Biochemist: The target is methionine--tRNA ligase: MITYDDFKKLELRVAVIKEASFHPDADKLYVLKIDSGGTEKQLVAGIRQHYLPEELIGKQIIIIDNLEPKAVRGIMSNGMLLAASDEDGLSLICPDKPRKPGSTVK

The starting antibody Fv, numbered sequentially along each chain, is: VH: EVQLEESGPELVRPGTSVKISCKASGYTSIYSIIGWVKQRPGHGFEWIGDIAARTGLTTNNEKFRGKAILTADTSSSTAYMQLSSLTSEDSAVYFCARDSTSEGPLAYWGQGTSVTVSS VL: DIVLTQAAFSNPVTLGASASISCRSSKSVVEYPGLSLLYWYLQKPGQSPQLLIYQVSNRFSGAPDRFSGSGSGTDFTLRISRVEAEDVGVYYCAQDYDTPITFGGGTKLEIK

Predicted complex (target, then binder):
């Protein structure tokens, strides 16, 4: 069980996907360039089987903006997008209506 | 209740092609990721590749390049694997299996299709 | 390709006893800390394989609670705490960290 103070440690923000390219060394990964409110970041995400690049460009998503950077298959990922999955498929977590990039989530 | 039904056994000549079908039910087929696996006695399981119906993306084992071609028809909820230039090495049981996206690959398996390549 | 190595049992297993099946990977299959892409399948005689354990330690639907998985990095174990007659078959580990997906050679469980 976590406290509200634990939840507040996460910097969850709205971001916009600006670019989606294929990871050179992994068939199921995208390398995404995102805008999280005037800051461009790079994410590596395992959603290639679920989304075409044209479905991603311009899409608003929710990210953990303060996650420790990590190399994923040799490419740096600076944050993490949120997705829901069940046994049937995967869906990106998005604001219900458009919001400014960088908008906080609480 | 995910169910996969594969096409029936095949007895084929060397040098020909065969196309195996895998019909899915129990889930929305557009979201399916269908993998294919070869089983021969003494050789265990060899993953051939998979296909994501929604995107058309195939991921293929390089070992089967030029041998197996994976396709899917979302309107009929059916995935296909075509094996070409058949040799005795291709005689095996071929399984299709559907991923569980949240849990893992090859979660629900078809009954297997026996392919026998006879001279 | 990632090679998965499984040891064979020396002898058939006694009904009701515990059994452990090892799987060693030639390469780490850790995607993230706490997430290893290692899976266990059972093929009972005359049947298609079935997924038992996903991501090292999680039971797939229908897997009895006497099955448990453990391990990390490159060394993994499937444990059966009270072997039953229905557990007969060949157990395979598999990885989905790298393409292609690869399977261990299988460990055949036979009841004495």
């Amino acid at each position: 069980m976590i406290t509200y103070d634990d939840f507040k440690k996460l910097e969850l923000r709205v971001a916009v996907i600006k670019e989606a390219s294929f990871h050179p060394d992994a068939d199921k990964l995208y390398v995404l360039k995102i805008d999280s409110g005037g800051t461009e970041k790079q994410l590596v995400a395992g959603i290639r089987q679920h989304y075409l690049p044209e479905e991603l460009i311009g899409k608003q998503i929710i990210i953990i903006d303060n996650l420790e950077p990590k190399a994923v298959r040799g490419i740096m990922s600076n944050g993490m997008l949120l997705a829901a999955s069940d046994e049937d498929g995967l869906s990106l977590i998005c604001p219900d209506k458009p919001r400014k990039p960088g908008s906080t989530v609480k | 209740e995910v169910q996969l039904e594969e096409s029936g056994p095949e007895l084929v000549r060397p040098g020909t092609s065969v196309k195996i079908s895998c019909k899915a039910s129990g889930y929305t087929s557009i979201y399916s990721i269908i993998g294919w696996v070869k089983q021969r006695p003494g050789h265990g399981f060899e993953w051939i590749g998979d296909i994501a119906a929604r995107t058309g993306l195939t991921t293929n084992n390089e070992k089967f390049r030029g041998k197996a071609i994976l396709t899917a028809d979302t309107s009929s909820s059916t995935a296909y694997m075509q094996l070409s230039s058949l040799t005795s090495e291709d005689s095996a049981v071929y399984f299709c299996a559907r991923d569980s996206t949240s849990e893992g690959p090859l979660a629900y398996w078809g009954q297997g299709t026996s392919v026998t390549v006879s001279s | 390709d990632i090679v998965l190595t499984q040891a064979a049992f020396s002898n058939p297993v006694t009904l009701g006893a515990s059994a452990s099946i090892s799987c060693r990977s030639s390469k780490s299959v850790v995607e993230y800390p706490g997430l290893s892409l290692l899976y266990w399948y059972l093929q009972k005689p005359g049947q298609s394989p079935q997924l038992l354990i996903y991501q090292v330690s999680n039971r797939f639907s229908g897997a009895p609670d006497r099955f448990s998985g453990s391990g990390s990095g490159t060394d993994f174990t499937l444990r059966i705490s009270r072997v039953e007659a229905e557990d007969v078959g060949v157990y395979y580990c598999a990885q989905d960290y790298d393409t292609p997906i690869t399977f261990g050679g299988g460990t055949k469980l036979e009841i004495k």

Structural biologist: All structures and outcomes here come from computer prediction, not from experiment.

Biochemist: What do heavy Y27K and I33F do?

Structural biologist: Heavy Y27 has no stable target contact, while I33 rests against target Q49. The predicted effect is strongly negative. No reliable pose emerges, so contacts cannot tell us why.

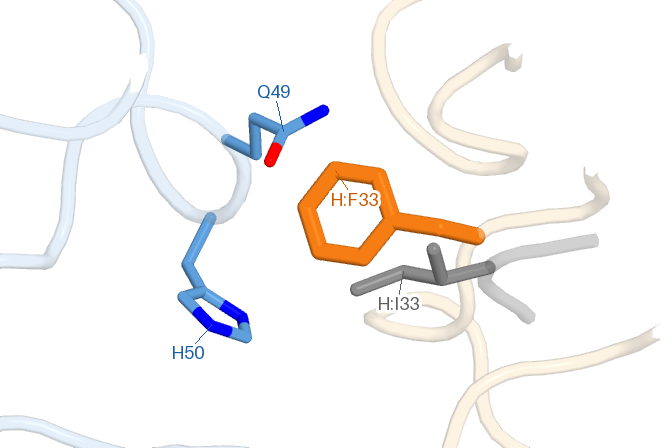
Heavy I33F near target Q49 and H50, with the old side chain gray, the new one orange and target residues blue. These views use one predicted model apiece and draw its polar contacts as dashes; only those that persist from model to model count as bonds in the text.

Biochemist: And heavy R98H with S102N?

Structural biologist: In CDR-H3, R98 salt-bridges target D88, and S102 lies along target S85 to E87. Predicted binding is weaker. Heavy H98 merely touches D88, and N102 trades backbone hydrogen bonds for one to S85. Either loss could matter.

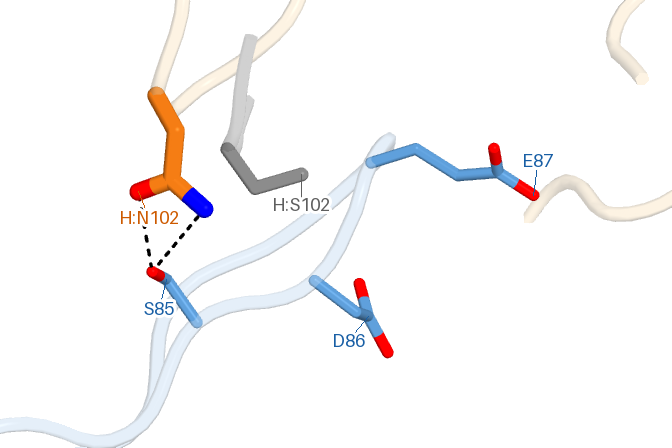
Heavy S102N beside target S85, D86 and E87.

Biochemist: What about heavy T55V?

Structural biologist: This CDR-H2 threonine sits against target Q49, H50, Y51 and L52, hydrogen-bonding to the Q49 backbone. Predicted affinity rises, and this mutant replaces the start as the current lead. Valine keeps those neighbours without the bond, suggesting that the patch prefers a nonpolar group of similar shape.

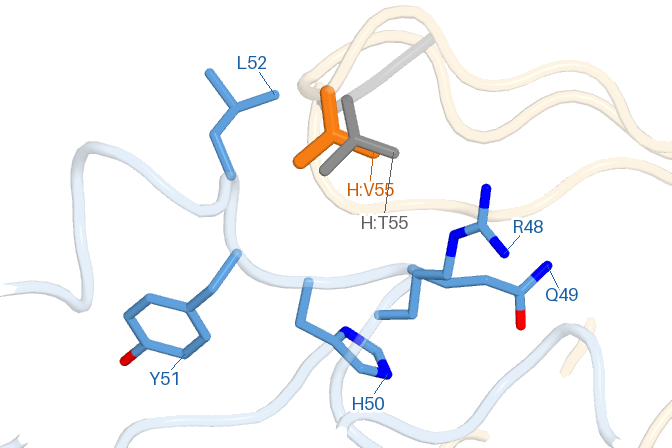
Heavy T55V against target R48 through L52.

Biochemist: How do heavy R98Y and Y108I fare?

Structural biologist: Heavy R98 pairs with target D88, and Y108 hydrogen-bonds to target E87. The change is expected to hurt. Heavy Y98 hydrogen-bonds to D88 and the E87 backbone, but I108 has no lasting contact. Losing a positive charge beside this acidic loop may contribute.

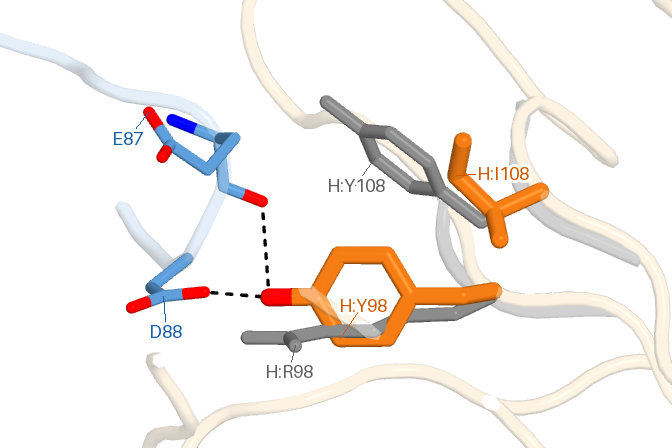
Heavy R98Y and Y108I with target E87 and D88.

Biochemist: Suppose we combine heavy V55N and light P33M?

Structural biologist: Heavy V55 covers target Q49 to L52, while light P33 grazes target A71. Predicted affinity falls sharply. Heavy N55 bonds to the target R48 backbone but packs only against L52, light M33 brushes target M80, and light Y97 lets go of target R73. A polar amide probably suits valine's patch poorly, though the mutations aren't separated.

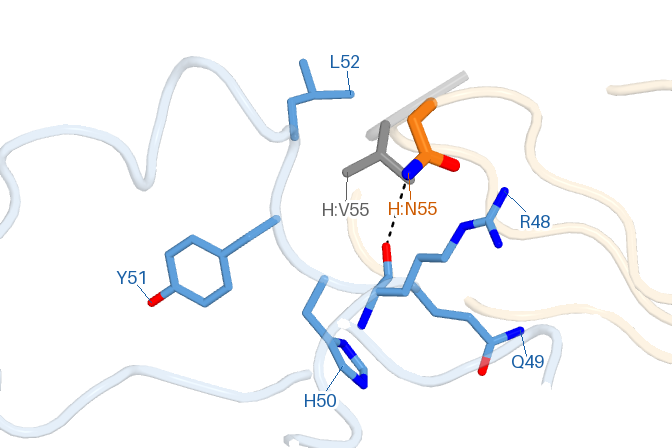
Heavy V55N beside target R48 through L52.

Biochemist: And heavy V55A alone?

Structural biologist: It replaces the same valine on target Q49 to L52, and predicted binding is much weaker. Alanine only skims Q49, H50 and L52, so it is probably too small to fill the space.

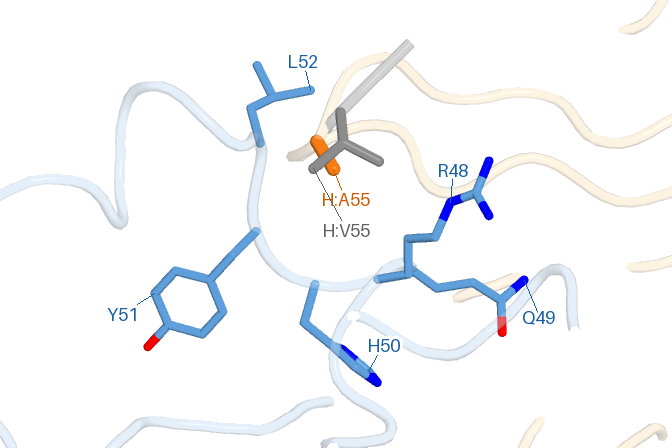
Heavy V55A facing target R48 through L52.

Biochemist: What happens with heavy Y27N and R54M?

Structural biologist: In the current lead, heavy Y27 grazes target D88, while R54 salt-bridges target E55 and bonds to the H50 backbone. This pair is expected to hurt badly. There is no trustworthy pose, so blaming the lost charge is only a guess.

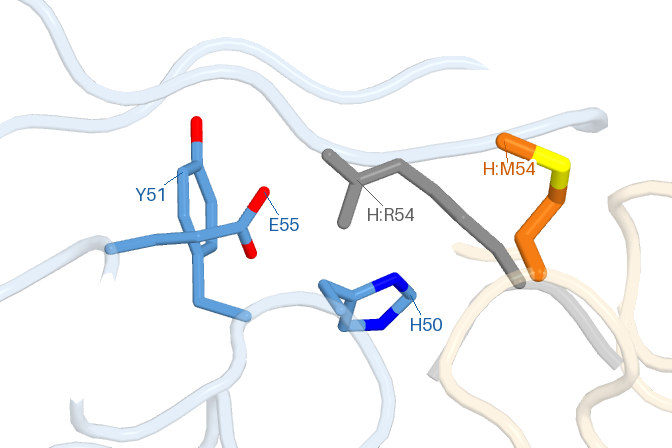
Heavy R54M, overlaid on the current lead's pose, near target H50, Y51 and E55.

Biochemist: How about heavy D99P with light Y97F?

Structural biologist: Heavy D99 lightly touches target Q49 and E87; light Y97, in CDR-L3, holds target R73 through packing and hydrogen bonds. The predicted effect is negative. Phenylalanine keeps the packing and backbone bond but lacks the hydroxyl's bond. That may be the cost, or proline may distort CDR-H3.

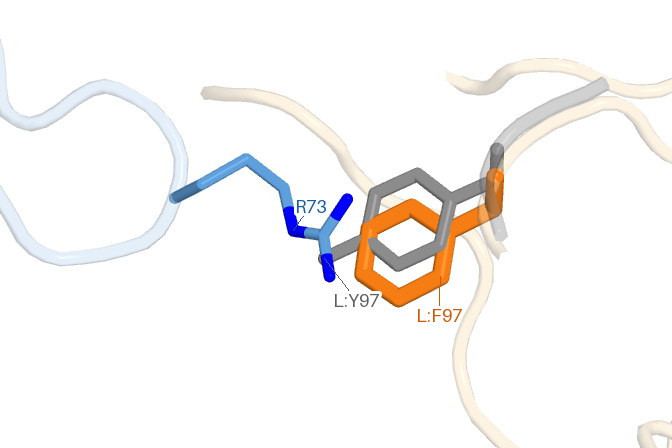
Light Y97F beside target R73.

Biochemist: What of heavy S100H and T101V?

Structural biologist: Heavy S100 just reaches target E87. Heavy T101 lies against target H50, G89 and L90, bonding to the E87 and G89 backbones. Predicted binding is stronger, so both mutations join the current lead. Histidine rests on E87, while valine loses the G89 bond but adds packing against S85, E87 and D88. Broader packing plausibly helps, though neither mutation can take sole credit.

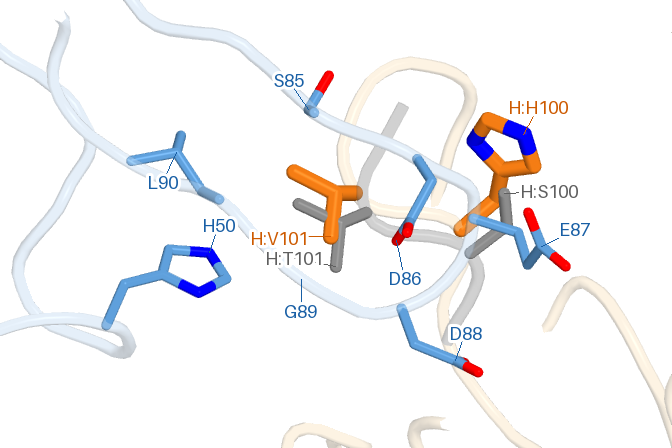
Heavy S100H and T101V with target H50 and S85 through L90.

Biochemist: And heavy V101Y with light Y97S?

Structural biologist: Heavy V101 nestles between target H50 and the S85 to L90 stretch, and light Y97 holds target R73. Predicted affinity falls steeply. Heavy Y101 loses the E87 backbone bond and part of the packing, perhaps through bulk, while light S97 retains only its backbone bond to R73.

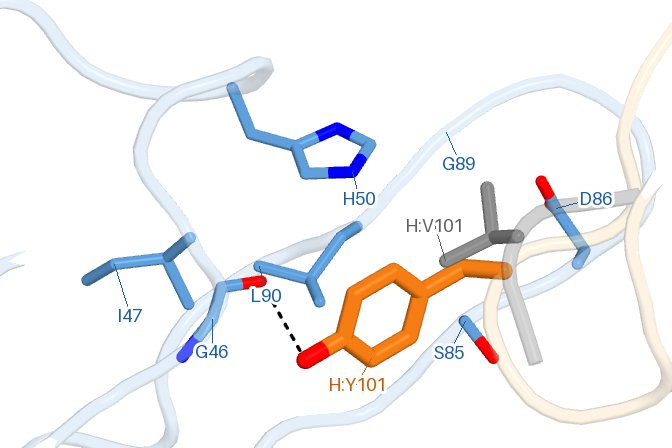
Heavy V101Y among target H50, S85, G89 and L90.

Biochemist: What do heavy D50E and V55W give?

Structural biologist: Heavy D50 scarcely meets target Q49, while V55 spans Q49 to L52. The predicted effect is strongly negative. Heavy E50 gains a salt bridge to target K28 and a hydrogen bond to Q49, but W55 shifts to target L52 and E55, and heavy A52 and L57 come away from Q49. Tryptophan seems too large here.

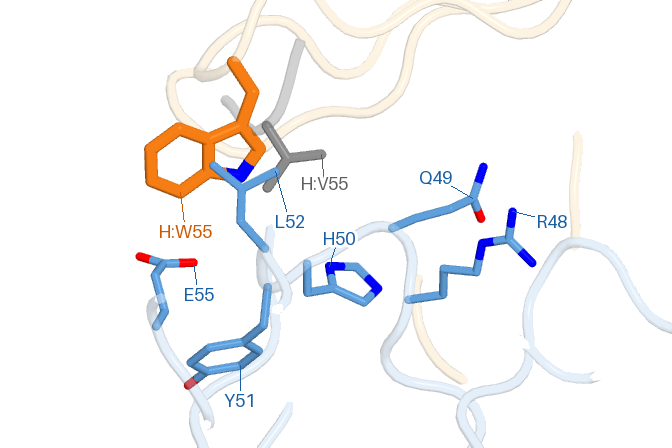
Heavy V55W near target R48 through L52 and E55.

Biochemist: What about heavy E103V with light V56A?

Structural biologist: Neither residue, in CDR-H3 and CDR-L2 respectively, consistently touches the target. The pair is expected to help and enters the current lead. The replacements make no stable contact either, though heavy T28, Y31 and S32 gain packing around target D86 and D88. Removing a negative charge near that acidic loop might help, but direct contacts don't explain the result.

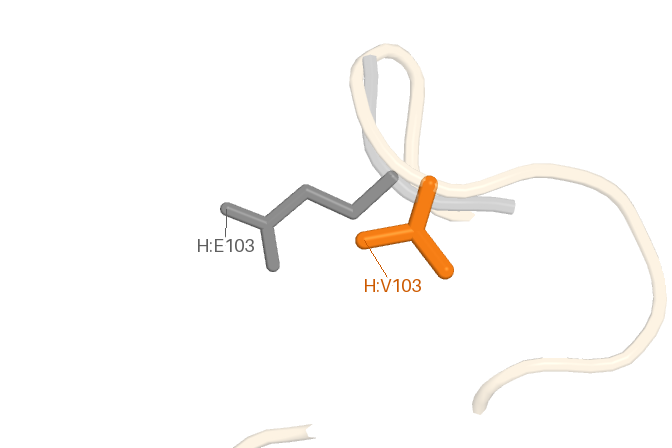
Heavy E103V, with no target residue close enough to draw.

Biochemist: How do heavy S32G and S102T compare?

Structural biologist: Heavy S32, in CDR-H1, leans on target D88, and S102 brushes target S85. Predicted binding weakens. Glycine hardly reaches D88, threonine still only brushes S85, and heavy T28 loses its hold on target D86 and D88. Glycine may loosen CDR-H1.

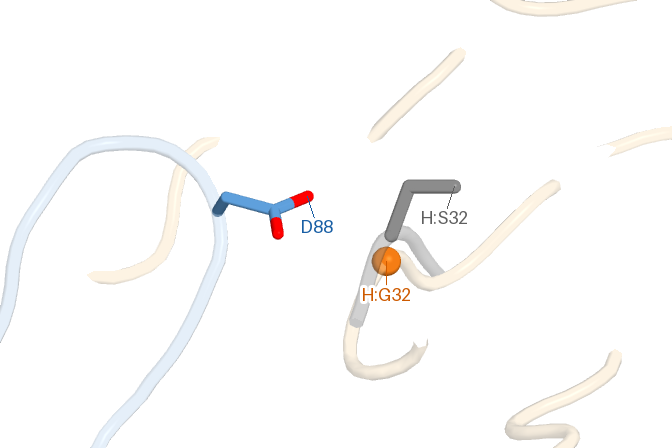
Heavy S32G beside target D88.

Biochemist: And heavy A52T with light Y32L?

Structural biologist: Heavy A52 sits against target Q49; light Y32, in CDR-L1, covers target K70 and V72. There is a large fall in predicted affinity. Threonine bonds to the Q49 backbone, and leucine keeps V72 but loses K70. Crowding at Q49 or reduced coverage of that strand could be responsible.

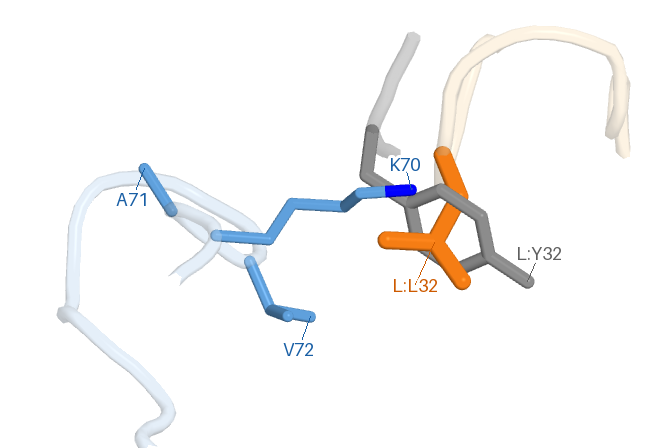
Light Y32L against target K70, A71 and V72.

Biochemist: What follows from heavy Y31S and A52V?

Structural biologist: Heavy Y31 lies on target D88 and G89, and A52 on target Q49. Predicted binding is far weaker, with no dependable pose to inspect. Both mutants enlarging heavy A52 fare poorly, hinting at limited room, but each carries another mutation.

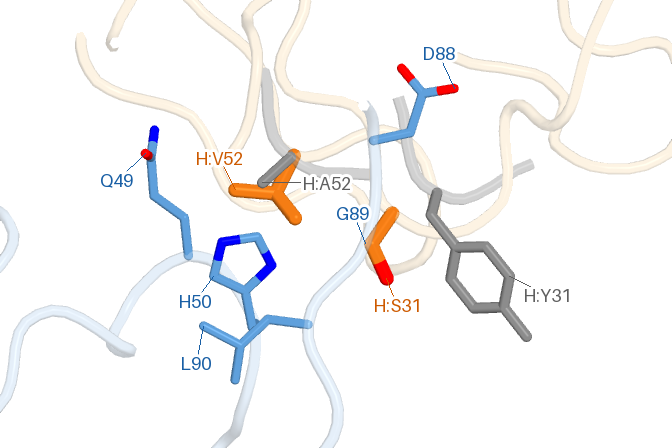
Heavy Y31S and A52V, overlaid on the current lead's pose, near target Q49, D88 and G89.

Biochemist: What does light D96N do?

Structural biologist: This CDR-L3 aspartate forms a salt bridge with target K28. The mutation is expected to hurt. Asparagine, similar in size but neutral, only grazes K28, which now pairs with heavy D50. The charge therefore appears useful at light 96 specifically.

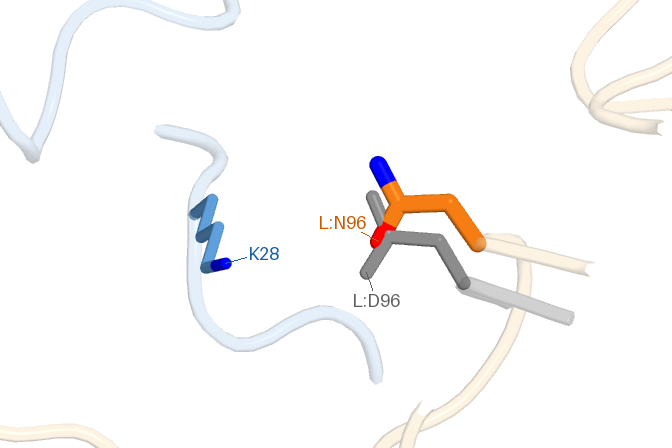
Light D96N beside target K28.

Biochemist: Which design comes out best overall?

Structural biologist: The one carrying heavy T55V, S100H, T101V and E103V with light V56A. Its predicted binding is much stronger than the start's, and its interface is modelled with confidence: VH: EVQLEESGPELVRPGTSVKISCKASGYTSIYSIIGWVKQRPGHGFEWIGDIAARVGLTTNNEKFRGKAILTADTSSSTAYMQLSSLTSEDSAVYFCARDHVSVGPLAYWGQGTSVTVSS VL: DIVLTQAAFSNPVTLGASASISCRSSKSVVEYPGLSLLYWYLQKPGQSPQLLIYQASNRFSGAPDRFSGSGSGTDFTLRISRVEAEDVGVYYCAQDYDTPITFGGGTKLEIK

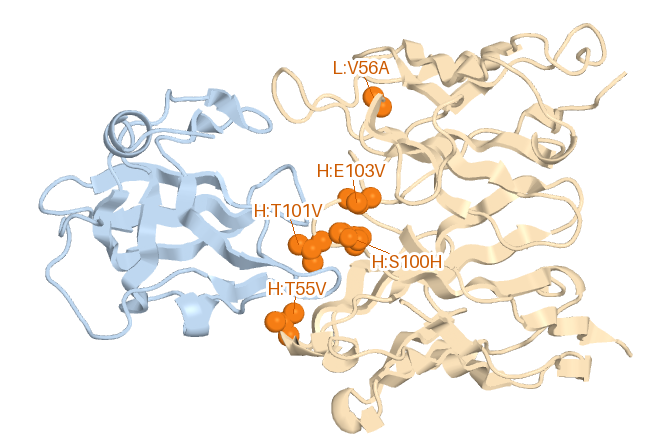
The whole final complex, with the target pale blue, the binder pale orange and side chains that differ from the start as orange spheres.

Biochemist: So what does this target want from a binder?

Structural biologist: The predictions favor a medium-sized nonpolar side chain at heavy 55, against target Q49 to L52, and an acid at light 96, facing target K28. Single mutations support both.

The remaining preferences rest on paired mutations and are less certain. At the target's acidic D86 to D88 loop, the predictions favor positive heavy R98, packing from heavy H100 and compact V101, support from heavy Y31 and S32, and a neutral residue at heavy 103. They also favor small heavy A52 at target Q49, positive heavy R54 opposite target E55, and tyrosines at light 32 and 97 against target K70, V72 and R73.

They argue against tiny, polar or very bulky residues at heavy 55, a large ring at heavy 101, and removing the salt bridges to target K28, E55 and D88. In these models, a new hydrogen bond seldom makes up for lost packing or a lost charge pair.